# Side-chain edits in a nanobody against a dipteran sulfurtransferase

The target was a sulfurtransferase from Diptera, possibly a single domain of it.

Target sequence: MATYEEVKDIPNHPEKYLFDVRNESELKETGVLPASINIPLSELEKALNLPEEDFAQTYGRVKPAVDAVLIFSCKAGGRAARAANLASTLGFTNAKAYAGSWTEWQAKQS

Starting nanobody, numbered sequentially along the chain: EVQLVESGGGLVQPGGSLRLSCAASGFGFSMYPMSWVRQAPGKGLEWIGRIPDQGGTNYNPSLESLVTISRDNSKNTLYLQMNSLRAEDTATYYCARNLGYITNSGGEWGADVWGQGTTVTVSS

Backbone model:
């Protein structure tokens, strides 16, 4: 699982990916993690199966290679764990969840 | 220190063109989407557009025919090209860093760092 410190350091690592699998309405309510990419959990399988060009057009970043570090976050960790599992079944070998997710992130910003 | 500094504002005649620049420093510029926002005197903020690292720029539909946003990640610089300017385009123009990538969002939502602004005046 990814730690708070690993997630905080993501903006310094263009080779790693931080995905927030909450819905957009949740992000508008709370804010977002720095340098994160929103892919709602319901869209994740389709997103990770997109051709590279279509992924970049939709999500604003180069599609991750299958061996890239992928960190998934949500509100409280449940969806993030499911997202990491899904990515693993699709062949992404370094997918992991940020178990604390937004709840831990928010608590540590004070 | 994260900073955004706009430049290129000034007086321009109606129908004219102007290119604004935003110099970014203190952060990984390519890691973030960037936005332009303007504020006419006595009015609220009006979002112009947002440019991701990859893919197409998202524009306010009412301004799309008048503006082009581009970025040069090698120079840490964001650009706003404005054409066919009108008196109603008189405003202070701000660049802003968006904290993350959200596919269906428009507007200035999610911006965490703002520049001081550069003023554009369109007048005969």
């Amino acid at each position: 699982m990814a730690t708070y410190e690993e997630v905080k350091d993501i903006p310094n690592h263009p080779e790693k990916y931080l995905f927030d699998v909450r819905n957009e309405s949740e992000l508008k309510e709370t804010g977002v993690l720095p340098a994160s990419i929103n892919i709602p959990l319901s869209e994740l399988e389709k997103a990770l199966n997109l051709p590279e060009e279509d992924f970049a057009q939709t999500y604003g970043r180069v599609k991750p290679a299958v061996d890239a570090v992928l960190i998934f976050s949500c509100k409280a960790g449940g969806r993030a764990a499911r997202a990491a599992n899904l990515a693993s079944t699709l062949g992404f070998t370094n997918a992991k969840a940020y178990a604390g997710s937004w709840t831990e992130w928010q608590a540590k910003q004070s | 220190e994260v900073q955004l500094v706009e430049s290129g504002g000034g007086l321009v005649q109606p129908g004219g063109s102007l290119r604004l620049s935003c110099a970014a420093s203190g952060f990984g510029f390519s890691m973030y989407p960037m936005s332009w926002v303007r504020q006419a005197p006595g009015k609220g903020l009006e979002w112009i557009g947002r440019i991701p690292d990859q893919g197409g720029t998202n524009y306010n539909p009412s301004l799309e025919s008048l503006v082009t946003i581009s970025r040069d990640n090698s120079k840490n610089t964001l650009y706003l090209q404005m054409n066919s300017l009108r008196a109603e385009d008189t405003a202070t123009y701000y660049c802003a860093r968006n904290l993350g990538y959200i596919t269906n969002s428009g507007g200035e939502w999610g911006a965490d760092v703002w520049g001081q602004g550069t003023t554009v005046t369109v007048s005969s």

All structures and outcomes described here were computed, and none came from a binding experiment.

1. The starting nanobody served as the first parent. The edit G55Y replaced a CDR2 glycine that grazed target A56 and Q57. Predicted binding was weaker. The tyrosine rested against A56, but neighbouring binder Q54 lost its backbone hydrogen bond with target G60. The loop probably needed the flexibility or small size of glycine to hold that bond in place.

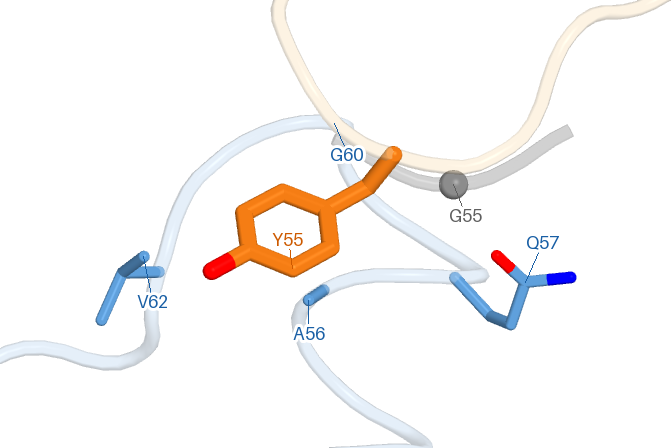
G55Y near target A56, Q57, G60 and V62, with the old side chain gray, the new one orange and target residues blue. These views use one predicted model apiece and draw its polar contacts as dashes; a bond that most other predictions lack is treated as absent in the text.

2. In CDR3, S105E replaced a serine that was hydrogen-bonded to target E24. Predicted binding was essentially unchanged, and the parent was kept. The glutamate made no lasting contact with the target, which suggested that the serine's bond had contributed little.

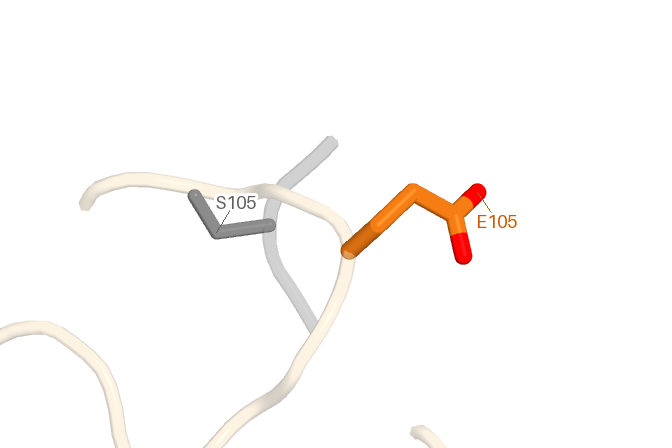
S105E, with the old binder overlaid on the new pose.

3. G100K and I102R put basic side chains into CDR3. Binder G100 had lightly touched target V32 and S36, while I102 lay against target E24, L27 and V32. The predicted loss was large. No reliable pose emerged, so contacts could not explain it. Long, charged side chains may have suited this partly hydrophobic patch poorly, but neither edit could be blamed alone.

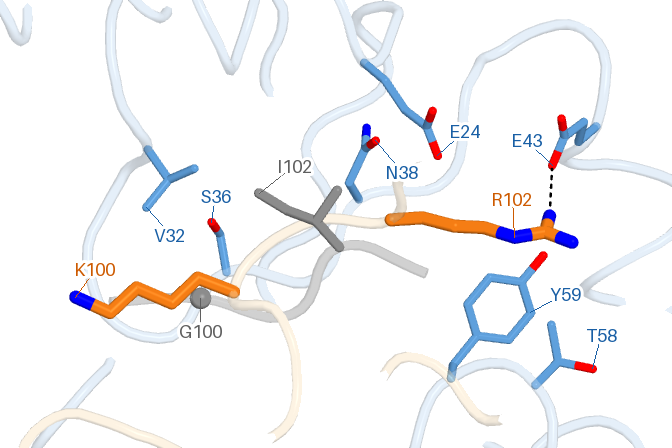
G100K and I102R among target residues including E24, V32, S36 and N38.

4. The next variant combined D53E in CDR2 with W109Y in CDR3. Binder D53 only brushed target G60, whereas W109 covered target L27, K28 and V32 and hydrogen-bonded to the K28 backbone. Predicted binding was far weaker, and the nanobody's placement became uncertain. Tyrosine may have been too small to replace the indole ring, although the longer acid at 53 could also have disturbed CDR2.

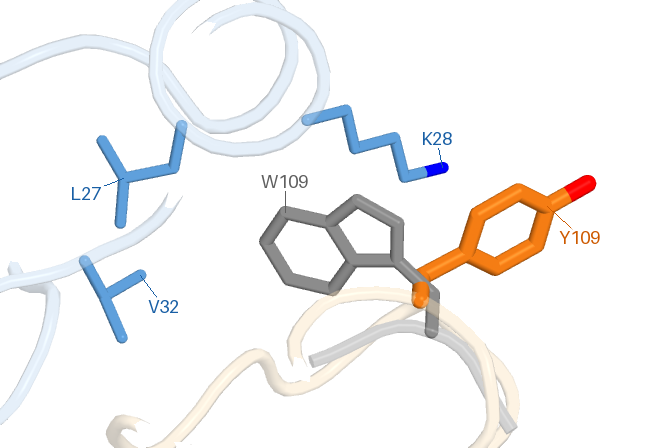
W109Y beside target L27, K28 and V32.

5. M31L and Q54L introduced leucines into CDR1 and CDR2. Binder M31 had contacted target P11, P14 and A35; Q54 had contacted target A56, G60, R61 and V62, with a backbone hydrogen bond to G60. A large predicted loss followed, with no dependable model of the complex. Branched leucine may have fitted poorly where flexible methionine had been, but the effects of the two edits were not separated.

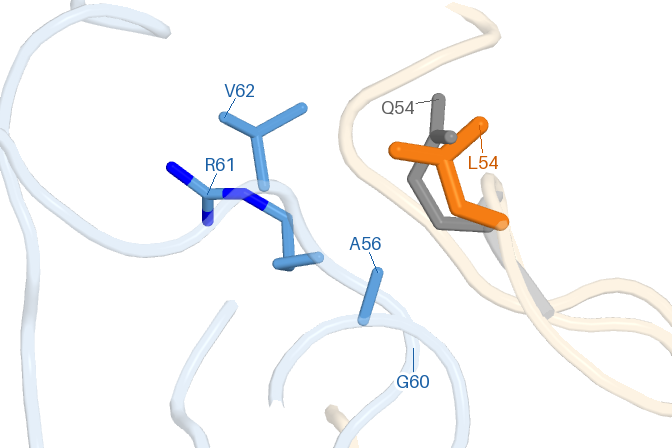
Q54L beside target A56, G60, R61 and V62.

6. G56R in CDR2 was paired with Y101W in CDR3. The backbone of binder G56 hydrogen-bonded to target Q57. Binder Y101 made backbone hydrogen bonds with target S36 and N38 and lay against I37, G60 and R61. Predicted binding was stronger, and this variant became the parent. Both positions kept their backbone bonds, and W101 now bonded to the backbone of target T58 and rested on Y59, which binder T103 no longer contacted. The indole may have fitted this site well, or arginine may have supplied a favourable charge; the gain belonged to the pair.

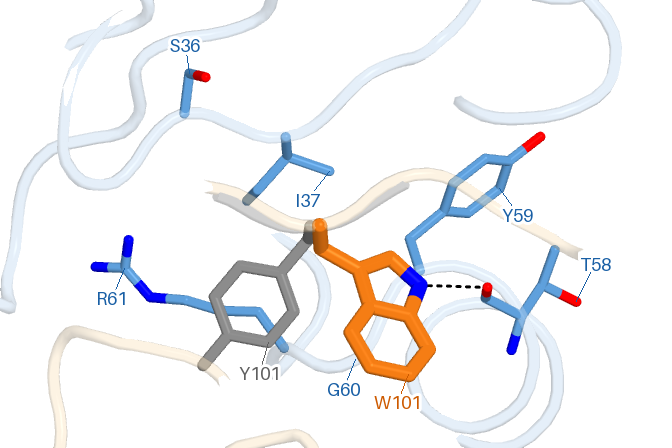
Y101W with target S36, I37, T58, Y59, G60 and R61.

7. W101T and S105H changed the tryptophan that engaged target S36, N38, T58 and Y59, together with the serine bonded to target E24. Predicted binding fell sharply, and the nanobody could not be placed with confidence. Since the serine's bond had seemed dispensable in variant 2, removal of the aromatic ring was the likelier cause, though histidine may have added to the damage.

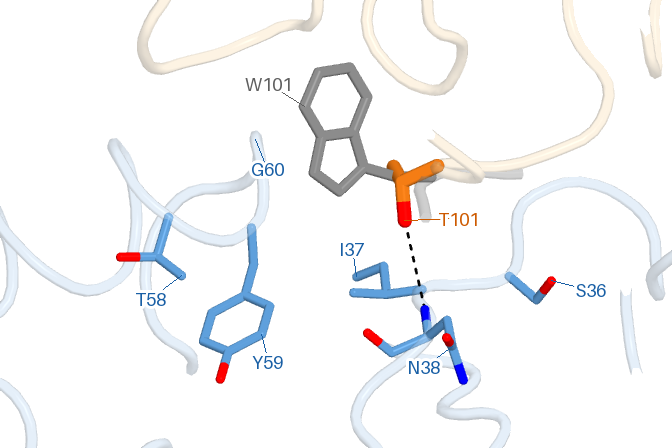
W101T with target S36, I37, N38, T58, Y59 and G60.

8. R56D reversed the charge of the CDR2 residue whose backbone bonded to target Q57. The result was a large predicted loss. Yet aspartate retained that bond and added further hydrogen bonding and packing with Q57, so the contacts did not explain the outcome. An unfavourable electrostatic environment, or the cost of stripping water from a carboxylate, may have outweighed them.

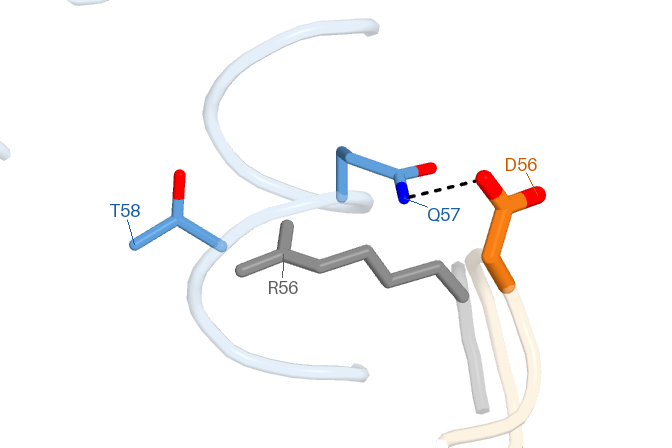
R56D next to target Q57 and T58.

9. G28P in CDR1 and G106S in CDR3 replaced glycines that had no persistent contact with the target. The pair gave a predicted gain and was carried forward. Binder P28 settled against target P11, while S106 remained out of steady contact. Proline plausibly added nonpolar packing and stiffened CDR1, although an indirect contribution from serine could not be excluded.

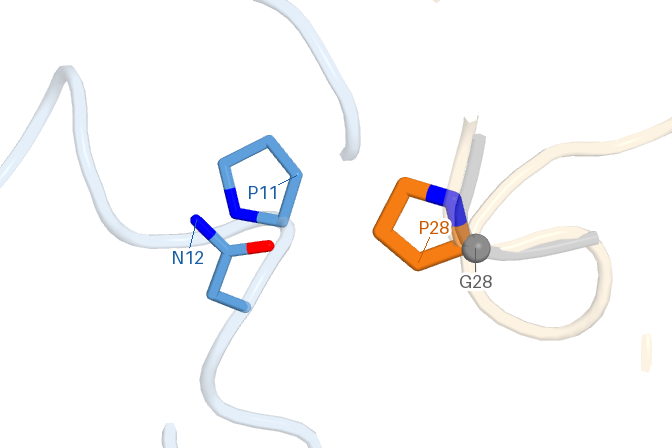
G28P near target P11 and N12.

10. Q54S and G55K altered adjacent CDR2 residues. Binder Q54 had a backbone bond with target G60 and lay against R61 and V62, while G55 skimmed target A56 and Q57. Predicted binding was much weaker. Neither new residue held on to the target, and binder W101 shifted from target T58 and Y59 toward I37, G60 and R61. Shortening residue 54, replacing the glycine, or both had apparently loosened CDR2, with effects reaching into CDR3.

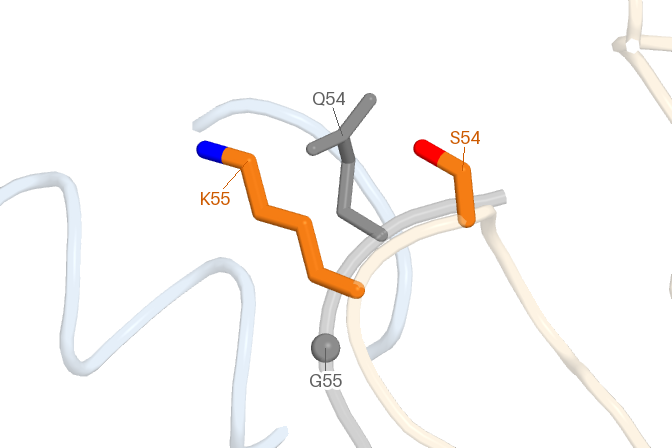
Q54S and G55K, with the old binder overlaid on the new pose.

11. Q54L was next combined with I102Y. In the parent, Q54 engaged target G60, R61 and V62, and I102 rested on target E24 and L27. This variant showed a predicted loss. Leucine preserved the glutamine's contacts and also reached target A56, whereas tyrosine traded E24 and L27 for target V32. Binder D53 and T103 lost their hydrogen bonds to the backbones of target G60 and T58, respectively. A poor fit of the bulky ring at 102 was a reasonable but unproven explanation.

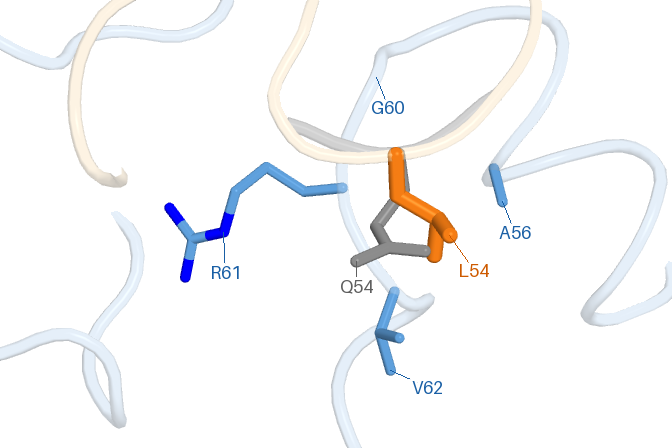
Q54L with target A56, G60, R61 and V62.

12. G100H and W109F both lay in CDR3, where the glycine brushed target V32 and S36 and the tryptophan lay over target L27 and K28. Predicted binding weakened greatly. Histidine contacted V32 and phenylalanine still reached L27 and K28, although binder T103 lost its bond to target T58. These modest changes did not readily account for so large a loss. The smaller ring at 109 may have buried less surface, or the rigid ring at 100 may have strained the loop.

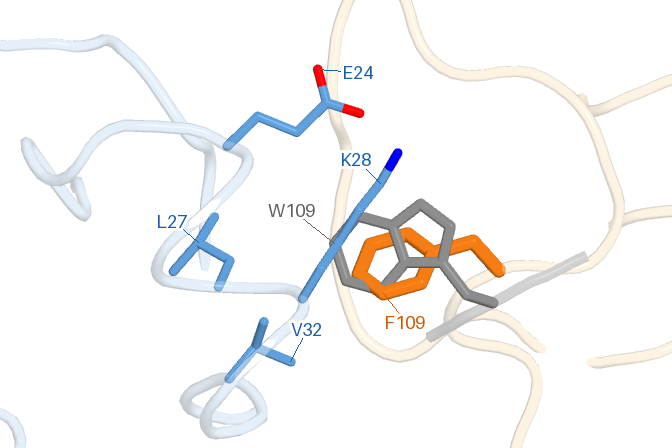
W109F beside target E24, L27, K28 and V32.

13. T103P replaced the CDR3 threonine that hydrogen-bonded to the backbone of target T58. Predicted binding strengthened, making this variant the new parent. Proline gave up the hydrogen bond but nestled against target N38, T58 and Y59, while binder L99 lost contact with target V32. The ring's close fit, perhaps helped by its restraint of the backbone, seemed to be worth more than the polar contact.

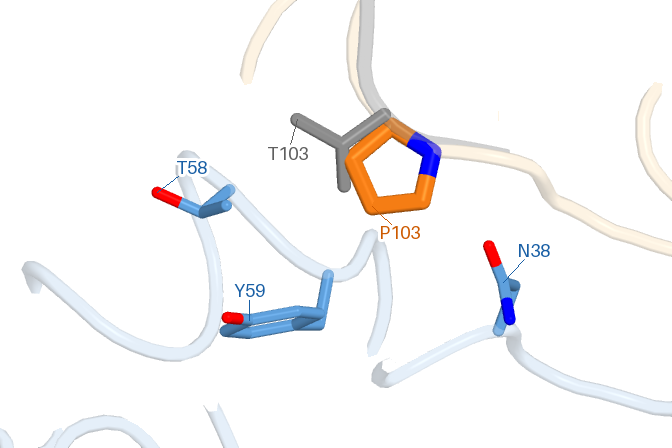
T103P among target N38, T58 and Y59.

14. P103G removed the ring that sat against target N38, T58 and Y59. A predicted loss resulted. Glycine only grazed T58, and target V32 regained contact with binder L99 while losing it with W109. Reduced packing and a more mobile loop were both likely costs.

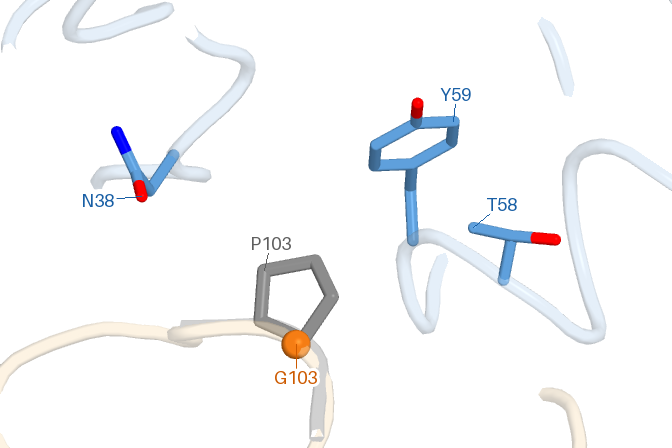
P103G among target N38, T58 and Y59.

15. G55P put proline in place of the CDR2 glycine that lightly touched target A56 and Q57. Predicted binding was far weaker. Proline found no stable contact, and its neighbours rearranged: binder Q54 left target V62 for A56 and G60, and binder R56 leaned on target Q57 but lost its backbone bond to it. Together with variants 1 and 10, this suggested that the loop required a shape most easily adopted with glycine at 55.

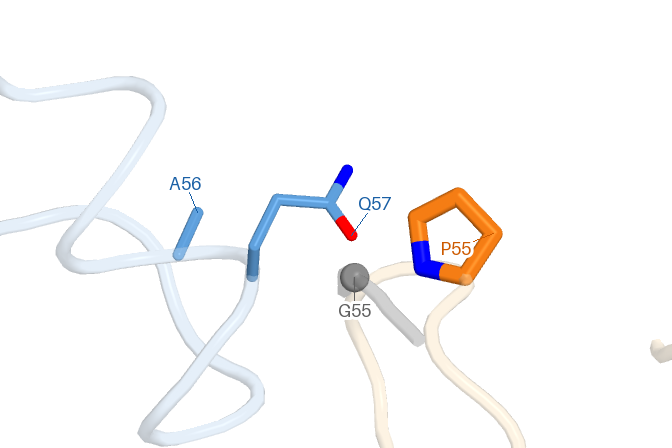
G55P near target A56 and Q57.

16. P103Q and S105E replaced the proline lying against target N38, T58 and Y59 and a serine that now only skirted target E24 and K28. The variant had weaker predicted binding than the parent. Glutamine kept contact with T58 and hydrogen-bonded to target E43, but no longer packed against N38 or Y59; glutamate merely brushed E24. Because S105E alone had been neutral in an earlier parent, loss of the proline was the more probable cause.

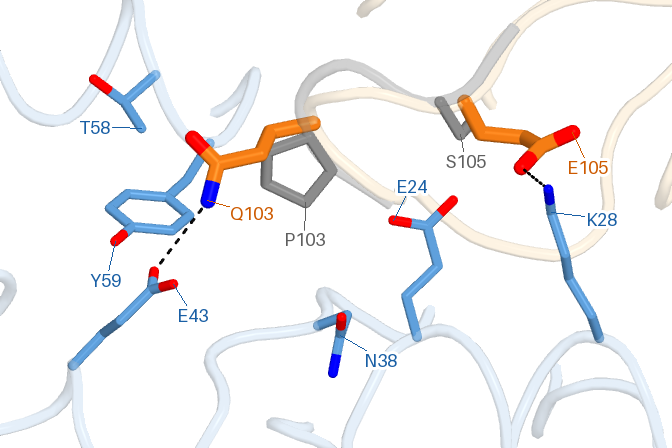
P103Q and S105E with target E24, K28, N38, E43, T58 and Y59.

17. G100A was combined with W101Y. Binder G100 had made glancing contact with target V32, L33 and S36, while W101 bonded to target S36, N38 and T58 and rested on Y59 and G60. Predicted binding stayed about level, so the parent was retained. Alanine fitted against V32 and S36. Tyrosine lost the T58 bond but kept the tryptophan's other contacts, and binder R56 gained a bond to the backbone of target Q57. Either aromatic residue may have sufficed at 101, or the added contacts may have offset a loss there.

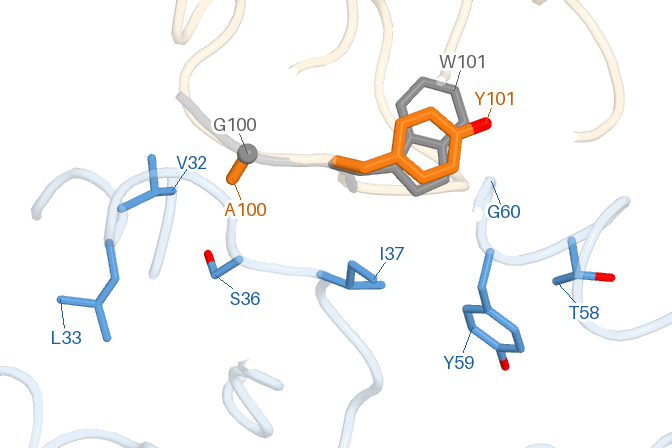
G100A and W101Y among target residues including V32, S36, T58 and Y59.

18. Q54L was paired with G100Q. The parent's Q54 engaged target G60, R61 and V62, and its G100 grazed target V32, L33 and S36. There was no appreciable predicted gain or loss, and neither edit was kept. Leucine preserved the contacts at 54 and added target A56. Binder Q100 hydrogen-bonded to target D20 and S36 and lay against V32, I37 and N38, while W109 lost contact with V32. Position 100 evidently had room for a flexible, neutral side chain, but the cost of burying its amide may have cancelled the benefit. The tolerance of L54 here also pointed toward M31L and I102Y as the likelier liabilities in variants 5 and 11.

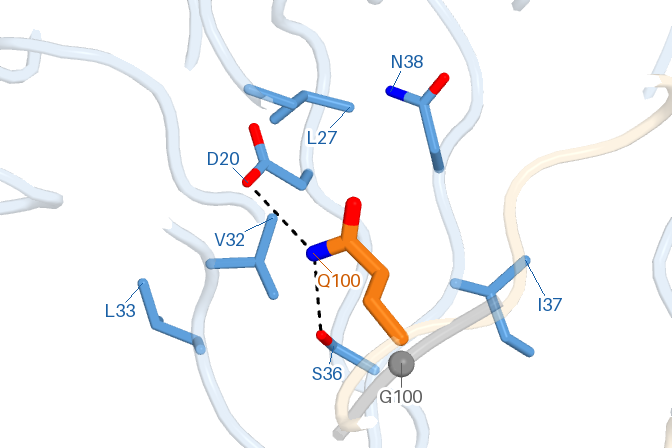
G100Q among target residues including D20, V32, S36, I37 and N38.

The best design overall was variant 13, which carried G28P, G56R, Y101W, T103P and G106S. Its predicted binding was far stronger than that of the starting nanobody, and its interface was modelled with confidence.

Final sequence: EVQLVESGGGLVQPGGSLRLSCAASGFPFSMYPMSWVRQAPGKGLEWIGRIPDQGRTNYNPSLESLVTISRDNSKNTLYLQMNSLRAEDTATYYCARNLGWIPNSSGEWGADVWGQGTTVTVSS

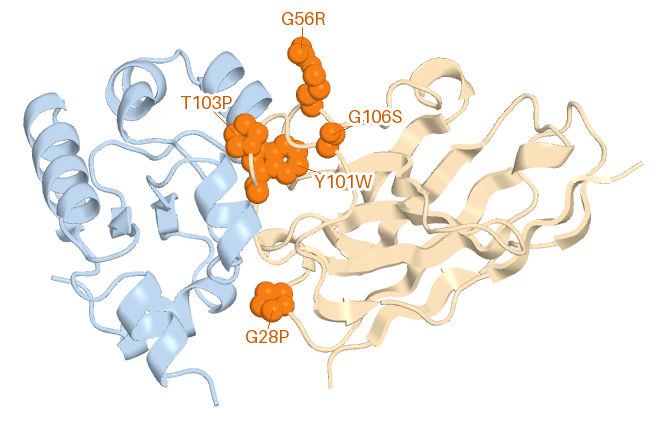
The whole final complex, with the target pale blue, the binder pale orange and side chains that differ from the start shown as orange spheres.

The predictions favoured a binder that paired its backbone with the target's loops and packed closely around those bonds. In CDR3, L99 bonded to target A35, and residue 101 bonded to target S36 and N38. Position 101 appeared to need a large aromatic side chain against target Y59 and G60: tryptophan, or tyrosine when accompanied by A100. Proline at 103, set against target N38, T58 and Y59, was the only edit shown to give a predicted gain by itself. Isoleucine at 102 and tryptophan at 109 covered the patch formed by target E24, L27, K28 and V32. Every variant replacing either fared worse, though always with a second edit present.

In CDR2, the models favoured backbone bonds from D53 and Q54 to target G60, a side chain at 54 long enough to reach target R61 and V62 (glutamine or apparently leucine), glycine at 55, and arginine over aspartate at 56. In CDR1, nonpolar P28 and M31 met target P11, with M31 also reaching target P14 and A35.

The clearest things to avoid were replacing binder G55, placing aspartate at 56 and removing P103. Lysine and histidine at 100 appeared only in pairs with large predicted losses, whereas alanine and glutamine there were tolerated, as was glutamate at 105. Extra contacts alone did not ensure stronger predicted binding; the favoured side chains seemed to be those that fitted the surface while preserving the shape of the binder's loops.